# Minibinder edits against a DUF6511 domain-containing protein

The target was a DUF6511 domain-containing protein from Gammaproteobacteria.

Target sequence: MNSVSPAHPCSRDISASRHVTDLEQKAAESVLAPLADYVMAVGMEKDLGSYSKDEIIGLVDTVLESYHCTLQELYKDEVPF

Starting binder: SSSSRSAAEWLRFLQGIALIIIRVLANAPDEFLNDDGEIDFDALEDGLLDALIEFGPGNEESARRFTRAIVEWFRDR

Structure prediction before any mutation:
Amino acid sequence: MNSVSPAHPCSRDISASRHVTDLEQKAAESVLAPLADYVMAVGMEKDLGSYSKDEIIGLVDTVLESYHCTLQELYKDEVPF
Amino acid sequence: SSSSRSAAEWLRFLQGIALIIIRVLANAPDEFLNDDGEIDFDALEDGLLDALIEFGPGNEESARRFTRAIVEWFRDR
């Protein structure tokens, strides 16, 4: 009958923003598999200080690309059915 | 004669650095921005270094080299 919002429809509630953090945490955890694949391709016994600049940049790209792709997939599952 | 790192130590280190990369590079929190809204590279370098030392299995020298490469990459963007 009534769909009255709480006190402030535009208020910044810390509890409300924690739902977005939950999805980000799931996406961050899902990055570990592709990151492990990258490290295994470089060499698991290779010291991090021996990584070249290109290998380090590839590591960062792997993390960010996997994170954004997973986050988009999680948002896709929130489509009402 | 240092011992080789196990896969578990590497994964824990990578998890820590992945969380820092995501927090800074994907979300850009205010604590890494200066008054102009640009990245404070000193704050970024310190935050990455602290995370690598605290959570990573590497030594301080390796942490500094890794942090330096990331900061230089950002400055070239």
């Amino acid at each position: 009958m009534n769909s009255v919002s709480p006190a402030h429809p535009c208020s910044r509630d810390i509890s409300a923003s924690r739902h977005v953090t939950d999805l980000e945490q799931k996406a961050a955890e899902s990055v570990l598999a592709p990151l492990a694949d990258y490290v295994m391709a470089v060499g698991m016994e290779k010291d991090l200080g021996s990584y070249s600049k290109d290998e380090i940049i590839g590591l960062v790209d792997t993390v960010l690309e996997s994170y954004h792709c997973t986050l988009q997939e999680l948002y896709k599952d929130e489509v009402p059915f | 004669s240092s011992s080789s790192r196990s896969a578990a130590e590497w994964l824990r280190f990578l998890q820590g650095i992945a969380l820092i990369i995501i927090r800074v590079l994907a979300n850009a929190p205010d604590e890494f921005l200066n008054d102009d809204g640009e990245i404070d590279f000193d704050a970024l370098e310190d935050g990455l270094l602290d995370a690598l030392i605290e959570f990573g299995p590497g030594n301080e020298e390796s942490a500094r080299r890794f942090t330096r490469a990331i900061v230089e990459w950002f400055r070239d963007r």

The structures and binding effects described here, however plausible, were all computed, not measured.

## The aromatic residues of binder helices 1 and 3

In comparison to the starting binder, the variant carrying F13P and W73N showed a large predicted gain in affinity and became the reference. In helix 1, F13 had rested on target L48, whereas proline made no steady contact. In helix 3, W73 had covered target I57 and V60, and asparagine kept only I57. Elsewhere, binder L11, I22 and N27 gained contacts with target L32, V31 and Y67, respectively. Removing the bulky rings may have let the binder settle differently, though neither edit was tested alone.

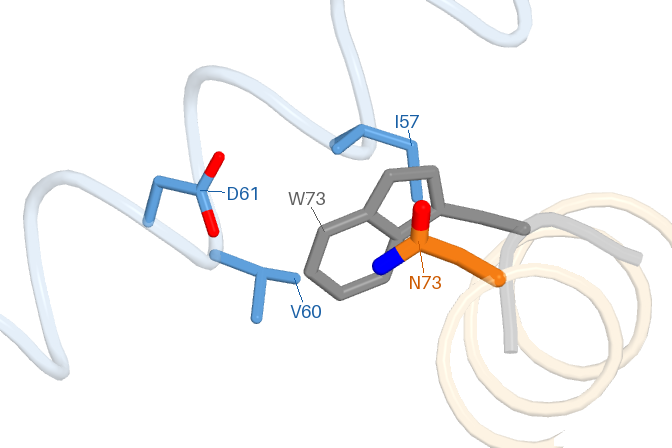
W73N beside target I57, V60 and D61, with the old side chain gray, the new one orange and the target's residues blue. Only one of the repeated predictions is pictured each time, with dashes for its possible hydrogen bonds; the text goes by what most predictions agree on, which may be fewer bonds.

With L14F and A69L, affinity was expected to increase, and both edits were carried forward. L14 had touched target L35, A36 and V39. The phenylalanine gave up A36 but reached L48 and Y51, suggesting that this hydrophobic pocket had room for a ring. In helix 3, L69 kept the alanine's contact with target K53 but lost I56.

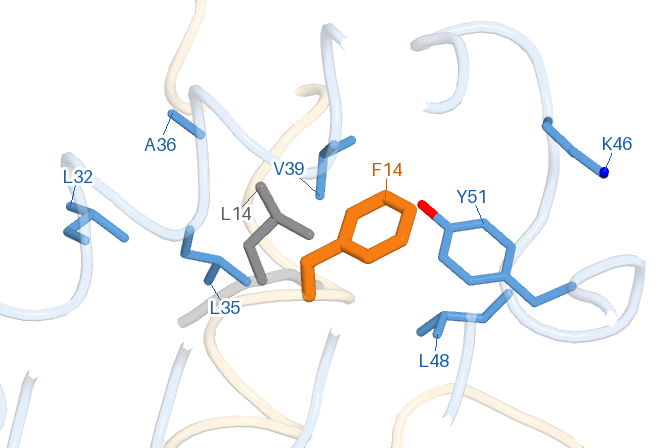
L14F among target L35, V39, L48 and Y51.

Edited by Q15K and N73V, the binder was predicted to bind less strongly, so the reference stood. K15 lay against target L32 just as glutamine had. V73 spread from target I57 onto K53, I56 and V60, while binder I17 and P57 lost target L48. The added hydrophobic contact brought no net benefit, for reasons the contacts left unclear.

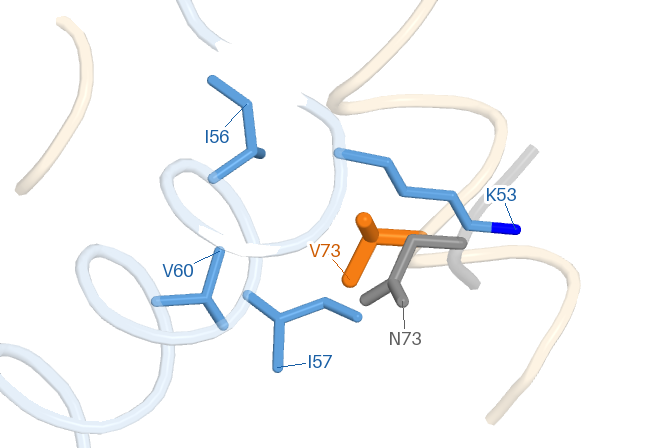
N73V near target K53, I56, I57 and V60, with the old binder laid onto the new pose.

## The middle of binder helix 1

A18I and R65E greatly impaired predicted binding and were dropped. No reliable complex emerged, so the explanation rested on the old contacts. A18 had sat against target V63, where a branched side chain may not have fitted. R65 had hydrogen-bonded to the backbone of target Y51, and glutamate could not donate such a bond.

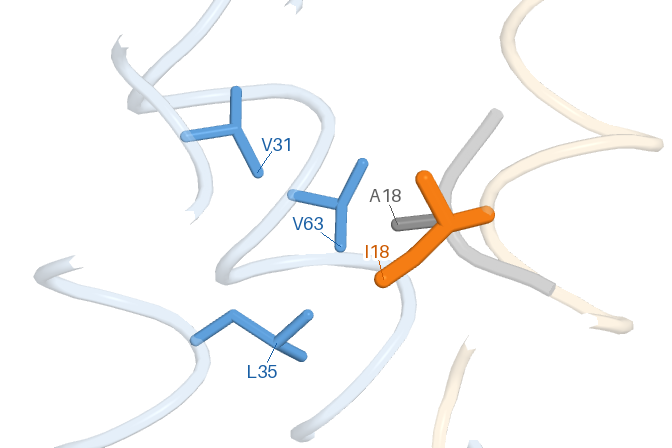
A18I near target V31, L35 and V63, with the variant laid onto the earlier design's pose.

Compared with the reference, the binder carrying L11Y and I21W showed a large loss of predicted affinity and was set aside. L11 had contacted target L35 and A36, and I21 had lain across target V60, V63 and L64. The variant could not be placed with confidence. Either large ring might have crowded a surface that an aliphatic side chain already covered.

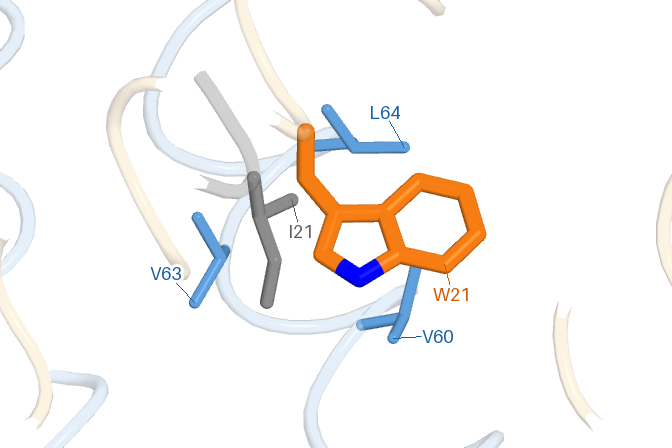
I21W beside target V60, V63 and L64, with the variant laid onto the earlier design's pose.

With P13W and I22S, affinity was expected to fall sharply, and neither edit was kept. The binding mode became uncertain. P13 had only grazed target L48, while I22 had bridged target A28, V63 and Y67. Serine probably left that hydrophobic patch underfilled, although restoring a bulky ring at binder position 13 could also have been costly.

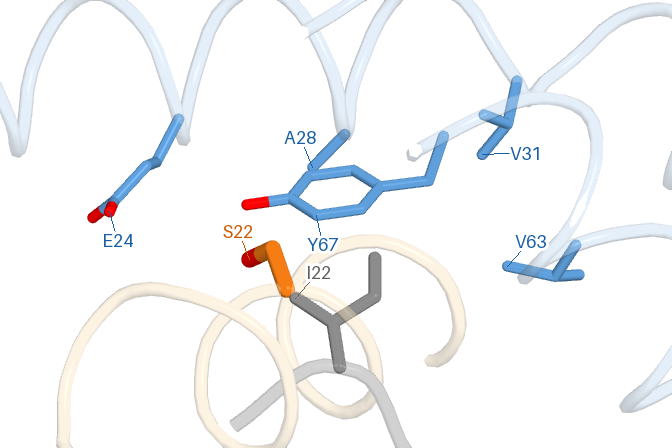
I22S among target A28, V31, V63 and Y67.

## The end of binder helix 1 and the patch around target L48

Edited by L19M, L25M, N27H and G58E, the binder was predicted to bind more strongly and became the new reference. M19 reached target A28, and the loop residue E58 met target L48, both from positions that had lacked steady contact. M25 stayed on target L64. H27 exchanged the asparagine's hydrogen bond to target Y67 for contact with target E24. Wider coverage at the edges may have helped, but no single edit could be credited.

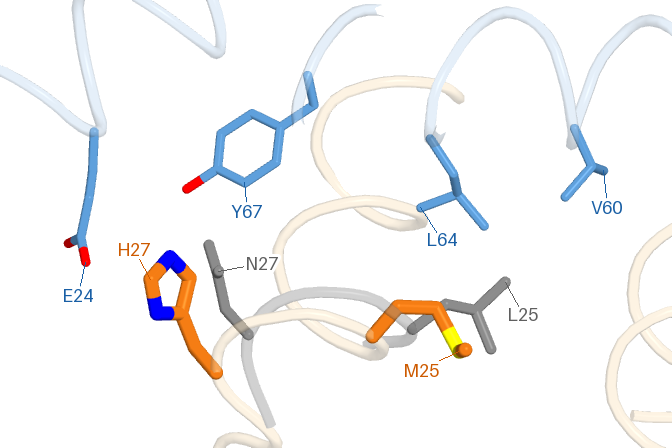
N27H and L25M near target E24, V60, L64 and Y67.

L11N and H27F weakened computed binding and were not retained. Leucine had touched target A36, whereas N11 found no steady partner. F27 stayed against target E24, but without histidine's ability to hydrogen-bond near an acidic group. Either the lost hydrophobic contact or the poorer polar match could have been responsible.

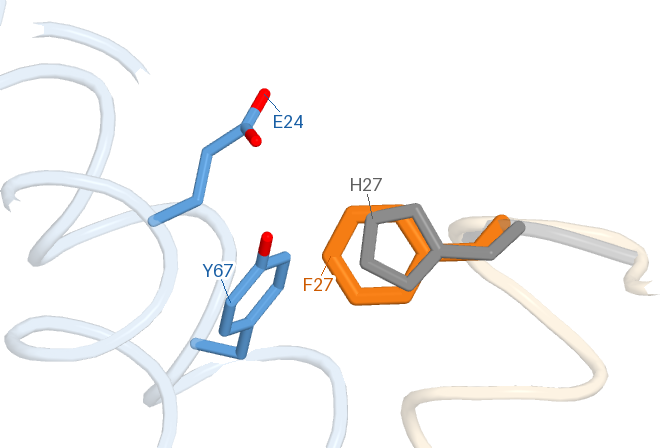
H27F beside target E24 and Y67.

Relative to the reference, the binder carrying F14H, A26G, E58D and I70M showed a large predicted loss of affinity and was discarded. It had no dependable pose. F14 had filled the pocket of target L35, V39, L48, Y51 and L59, probably a poor setting for a smaller, polar ring. However, binder A26, E58 and I70 had also made contacts, with target Y67, L48 and I56, respectively, so the cause remained open.

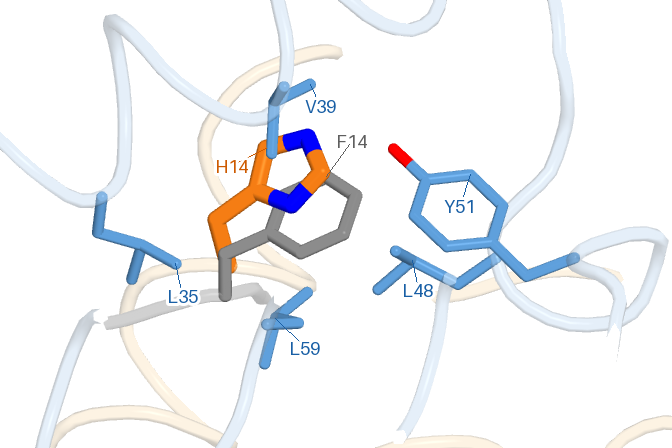
F14H among target L35, V39, L48, Y51 and L59.

With A26S and F66L, affinity was expected to drop steeply, leaving the reference in place. S26 kept the contact with target Y67 and added a hydrogen bond to target H68. In helix 3, L66 retained target L48 and I56 and touched G49, but lost the phenylalanine's contact with Y51. Binder S62 also lost its hydrogen bond to target D47. The new polar contact apparently did not offset these losses.

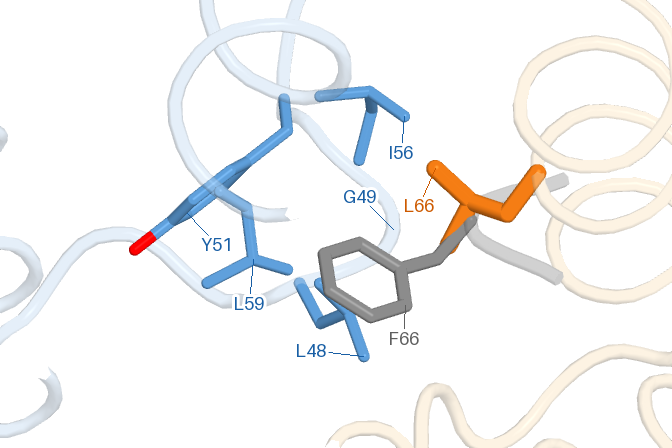
F66L among target L48, G49, Y51, I56 and L59.

Edited by I22T and F66Y, the binder was predicted to bind far less strongly, and the variant was dropped. No trustworthy pose was found. I22 had contacted target A28, V31, V63 and Y67, and F66 had contacted target L48, Y51 and I56. Each edit brought a hydroxyl into a largely nonpolar site, where it may have lacked a partner.

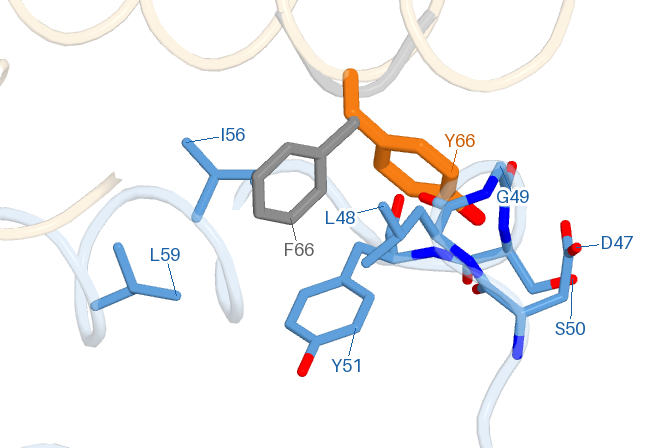
F66Y near target L48, Y51 and I56, with the variant laid onto the earlier design's pose.

## The flanks of the binder's hydrophobic face

W10V and M25G improved predicted binding, and this variant became the reference. W10 had spanned target A36, V39, M40 and M44, whereas valine touched only M44. The neighboring binder residue L11 picked up V39 and M44, perhaps using the vacated space. G25 barely reached target L64, on which methionine had rested. Bulk at these binder positions thus appeared dispensable.

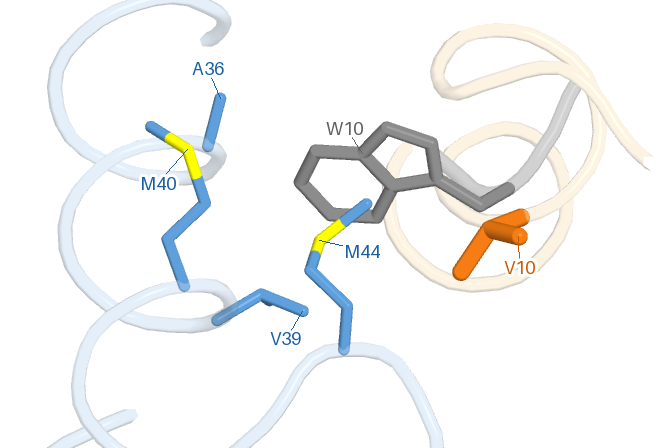
W10V beside target A36, V39, M40 and M44.

In comparison to the reference, the binder carrying F14L, L52V, L69N and N73E showed a large loss of computed affinity and was not kept. L14 held target L35 and V39 but lost L48 and Y51, and V52 in helix 2 also lost L48. N69 stayed on target I56, while E73 added target I57 to V60. A salt bridge formed between binder D76 and target K53, but the thinner packing around L48 may have mattered more.

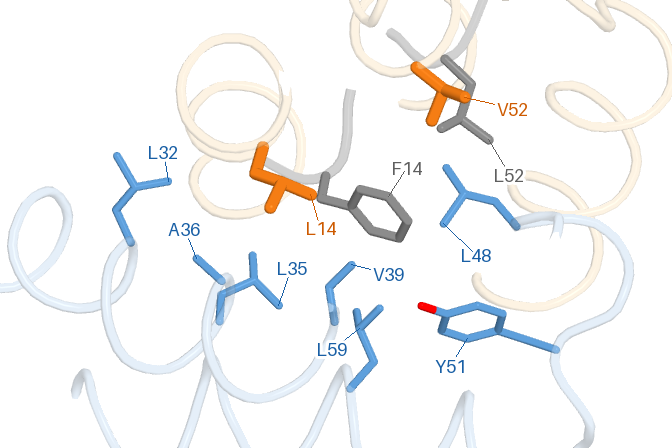
F14L and L52V near target L35, V39, L48 and Y51.

With A7E and I22L, affinity was expected to decrease, so the reference stood. E7 rested on target M44, which alanine had only brushed. L22 kept the same partners as isoleucine, though binder M19 lost target A28. The contacts explained little. Isoleucine's shape may have fitted better, or the new charge may have been unwelcome beside methionine.

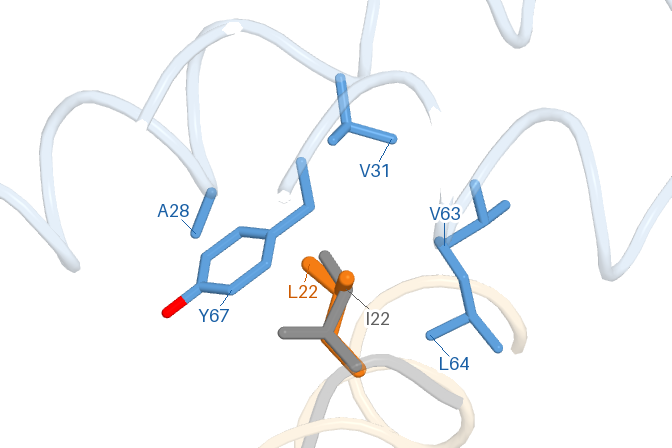
I22L among target A28, V31, V63 and Y67.

Edited by L52V and N73V, the binder was predicted to bind less strongly, and both edits were set aside. The shorter V52 scarcely reached target L48, and binder S62 lost that contact too. V73 added target I56 and I57 to V60. As in the earlier variant with N73V, extra contact there coincided with less coverage of L48 and a poorer prediction.

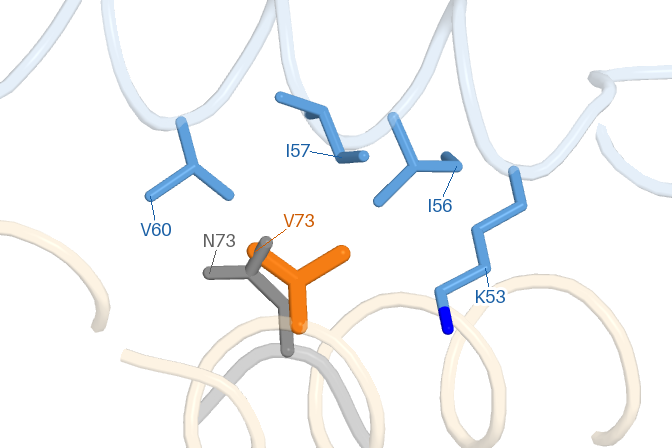
N73V beside target K53, I56, I57 and V60.

## The pockets along the target's helices

F14Y and I70V made essentially no difference to predicted binding and were not carried forward. Y14 kept the phenylalanine's partners, added target L59 and hydrogen-bonded to target Y51. V70 stayed on target I56, while binder L52 lost target L48. The pocket seemed to tolerate a hydroxyl on a full-sized ring, perhaps because Y51 offered it a partner.

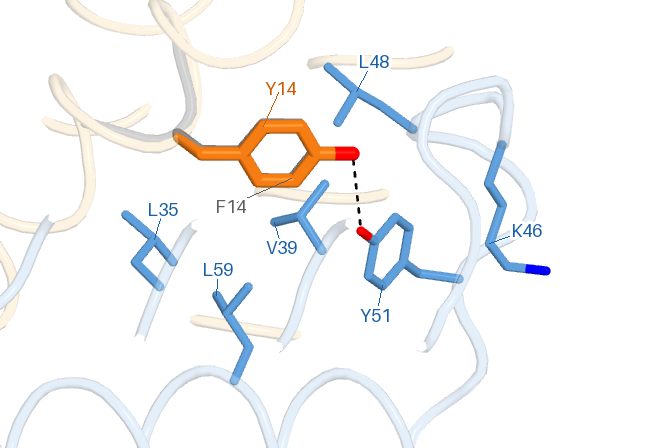
F14Y among target L35, V39, L48, Y51 and L59.

Compared with the reference, the binder carrying L11M and I21F showed about the same predicted affinity, and the reference was retained. M11 kept target A36, V39 and M44 and added L35. F21 held target V60 and V63 while trading L64 for L59. Both sites appeared to accept some hydrophobic alternatives, in contrast to the earlier pairing of L11Y and I21W.

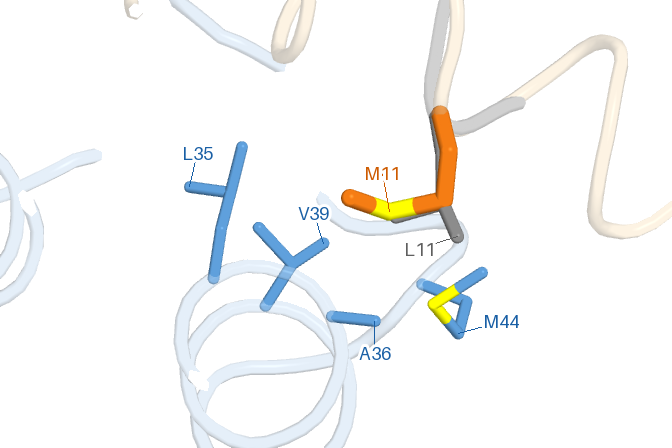
L11M beside target L35, A36, V39 and M44.

With L11A, A18M, G25V and L69I, affinity was expected to decrease greatly, and the edits were dropped. A11 touched target L35 but lost A36, V39 and M44. M18 extended from target V63 to V31, L32 and L35, while binder F14 lost L35 and binder I22 lost V31. V25 regained target L64, and I69 added target K53 and I57 to I56. The methionine may have displaced its neighbors, consistent with the poor result for the variant containing A18I.

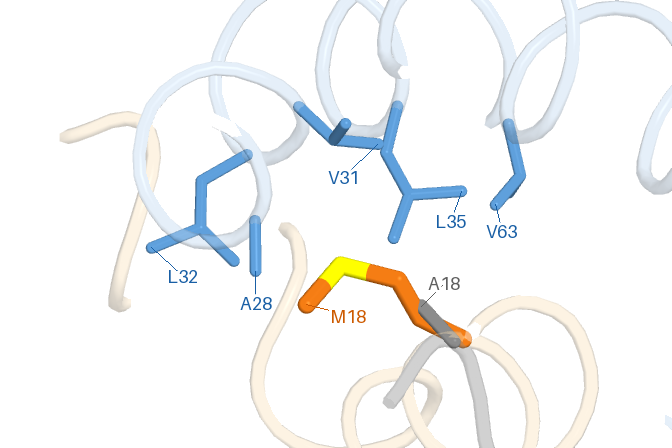
A18M among target V31, L32, L35 and V63.

Edited by M19L, A26V, S62M and R77N, the binder was predicted to bind much less strongly and was not kept. No convincing complex was obtained. M19 had touched target A28, and A26 had sat against target Y67. S62 had hydrogen-bonded to target D47, and R77 had formed a salt bridge with target D61. Methionine could not replace that hydrogen bond, nor asparagine that charge, but the individual costs were unresolved.

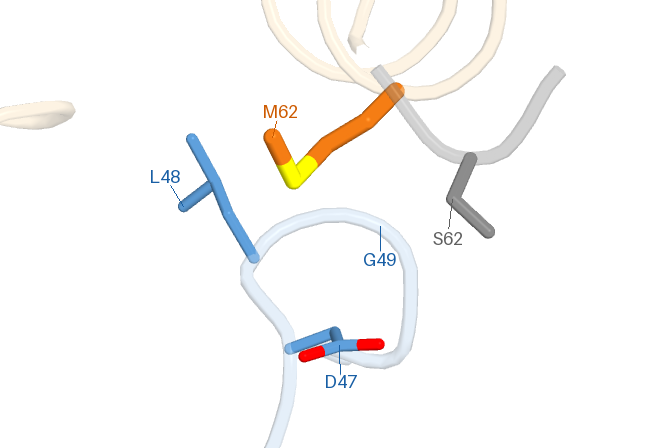
S62M beside target D47, L48 and G49.

## What the predictions favored

The best design was the reference established by W10V and M25G. It had a confidently modelled interface and far stronger predicted binding than the start. Its net edits were W10V, F13P, L14F, L19M, L25G, N27H, G58E, A69L and W73N.

Final binder: SSSSRSAAEVLRPFQGIAMIIIRVGAHAPDEFLNDDGEIDFDALEDGLLDALIEFGPENEESARRFTRLIVENFRDR

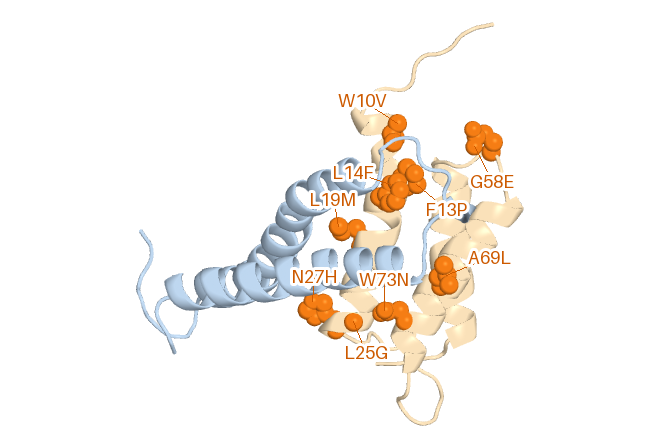
The final complex, with the target pale blue, the binder pale orange and the side chains that differ from the start as orange spheres.

Because edits always came in groups, the preferences at individual positions were inferences. The predictions favored a hydrophobic core built on binder helix 1. Position 14 suited phenylalanine or tyrosine against target L35, V39, L48 and Y51. Position 11 suited leucine or methionine, and position 21 isoleucine or phenylalanine. Isoleucine did best at 22, against target A28, V31, V63 and Y67. Binder F66 and L52 completed the packing around target L48.

Alanine was favored at binder positions 18 and 26, facing target V63 and Y67, and positions 10, 13, 25 and 73 did well without large side chains. Around the core, the best design held polar links from binder H27 to target Y67, S62 to target D47, R65 to the backbone of target G49 and Y51, and R77 to target D61.

The predictions argued against enlarging binder position 18, shortening 52, replacing F66, or putting small polar residues at 11 or 22. They also gave no support to adding contacts for their own sake, especially where the binder's hold on target L48 loosened in return.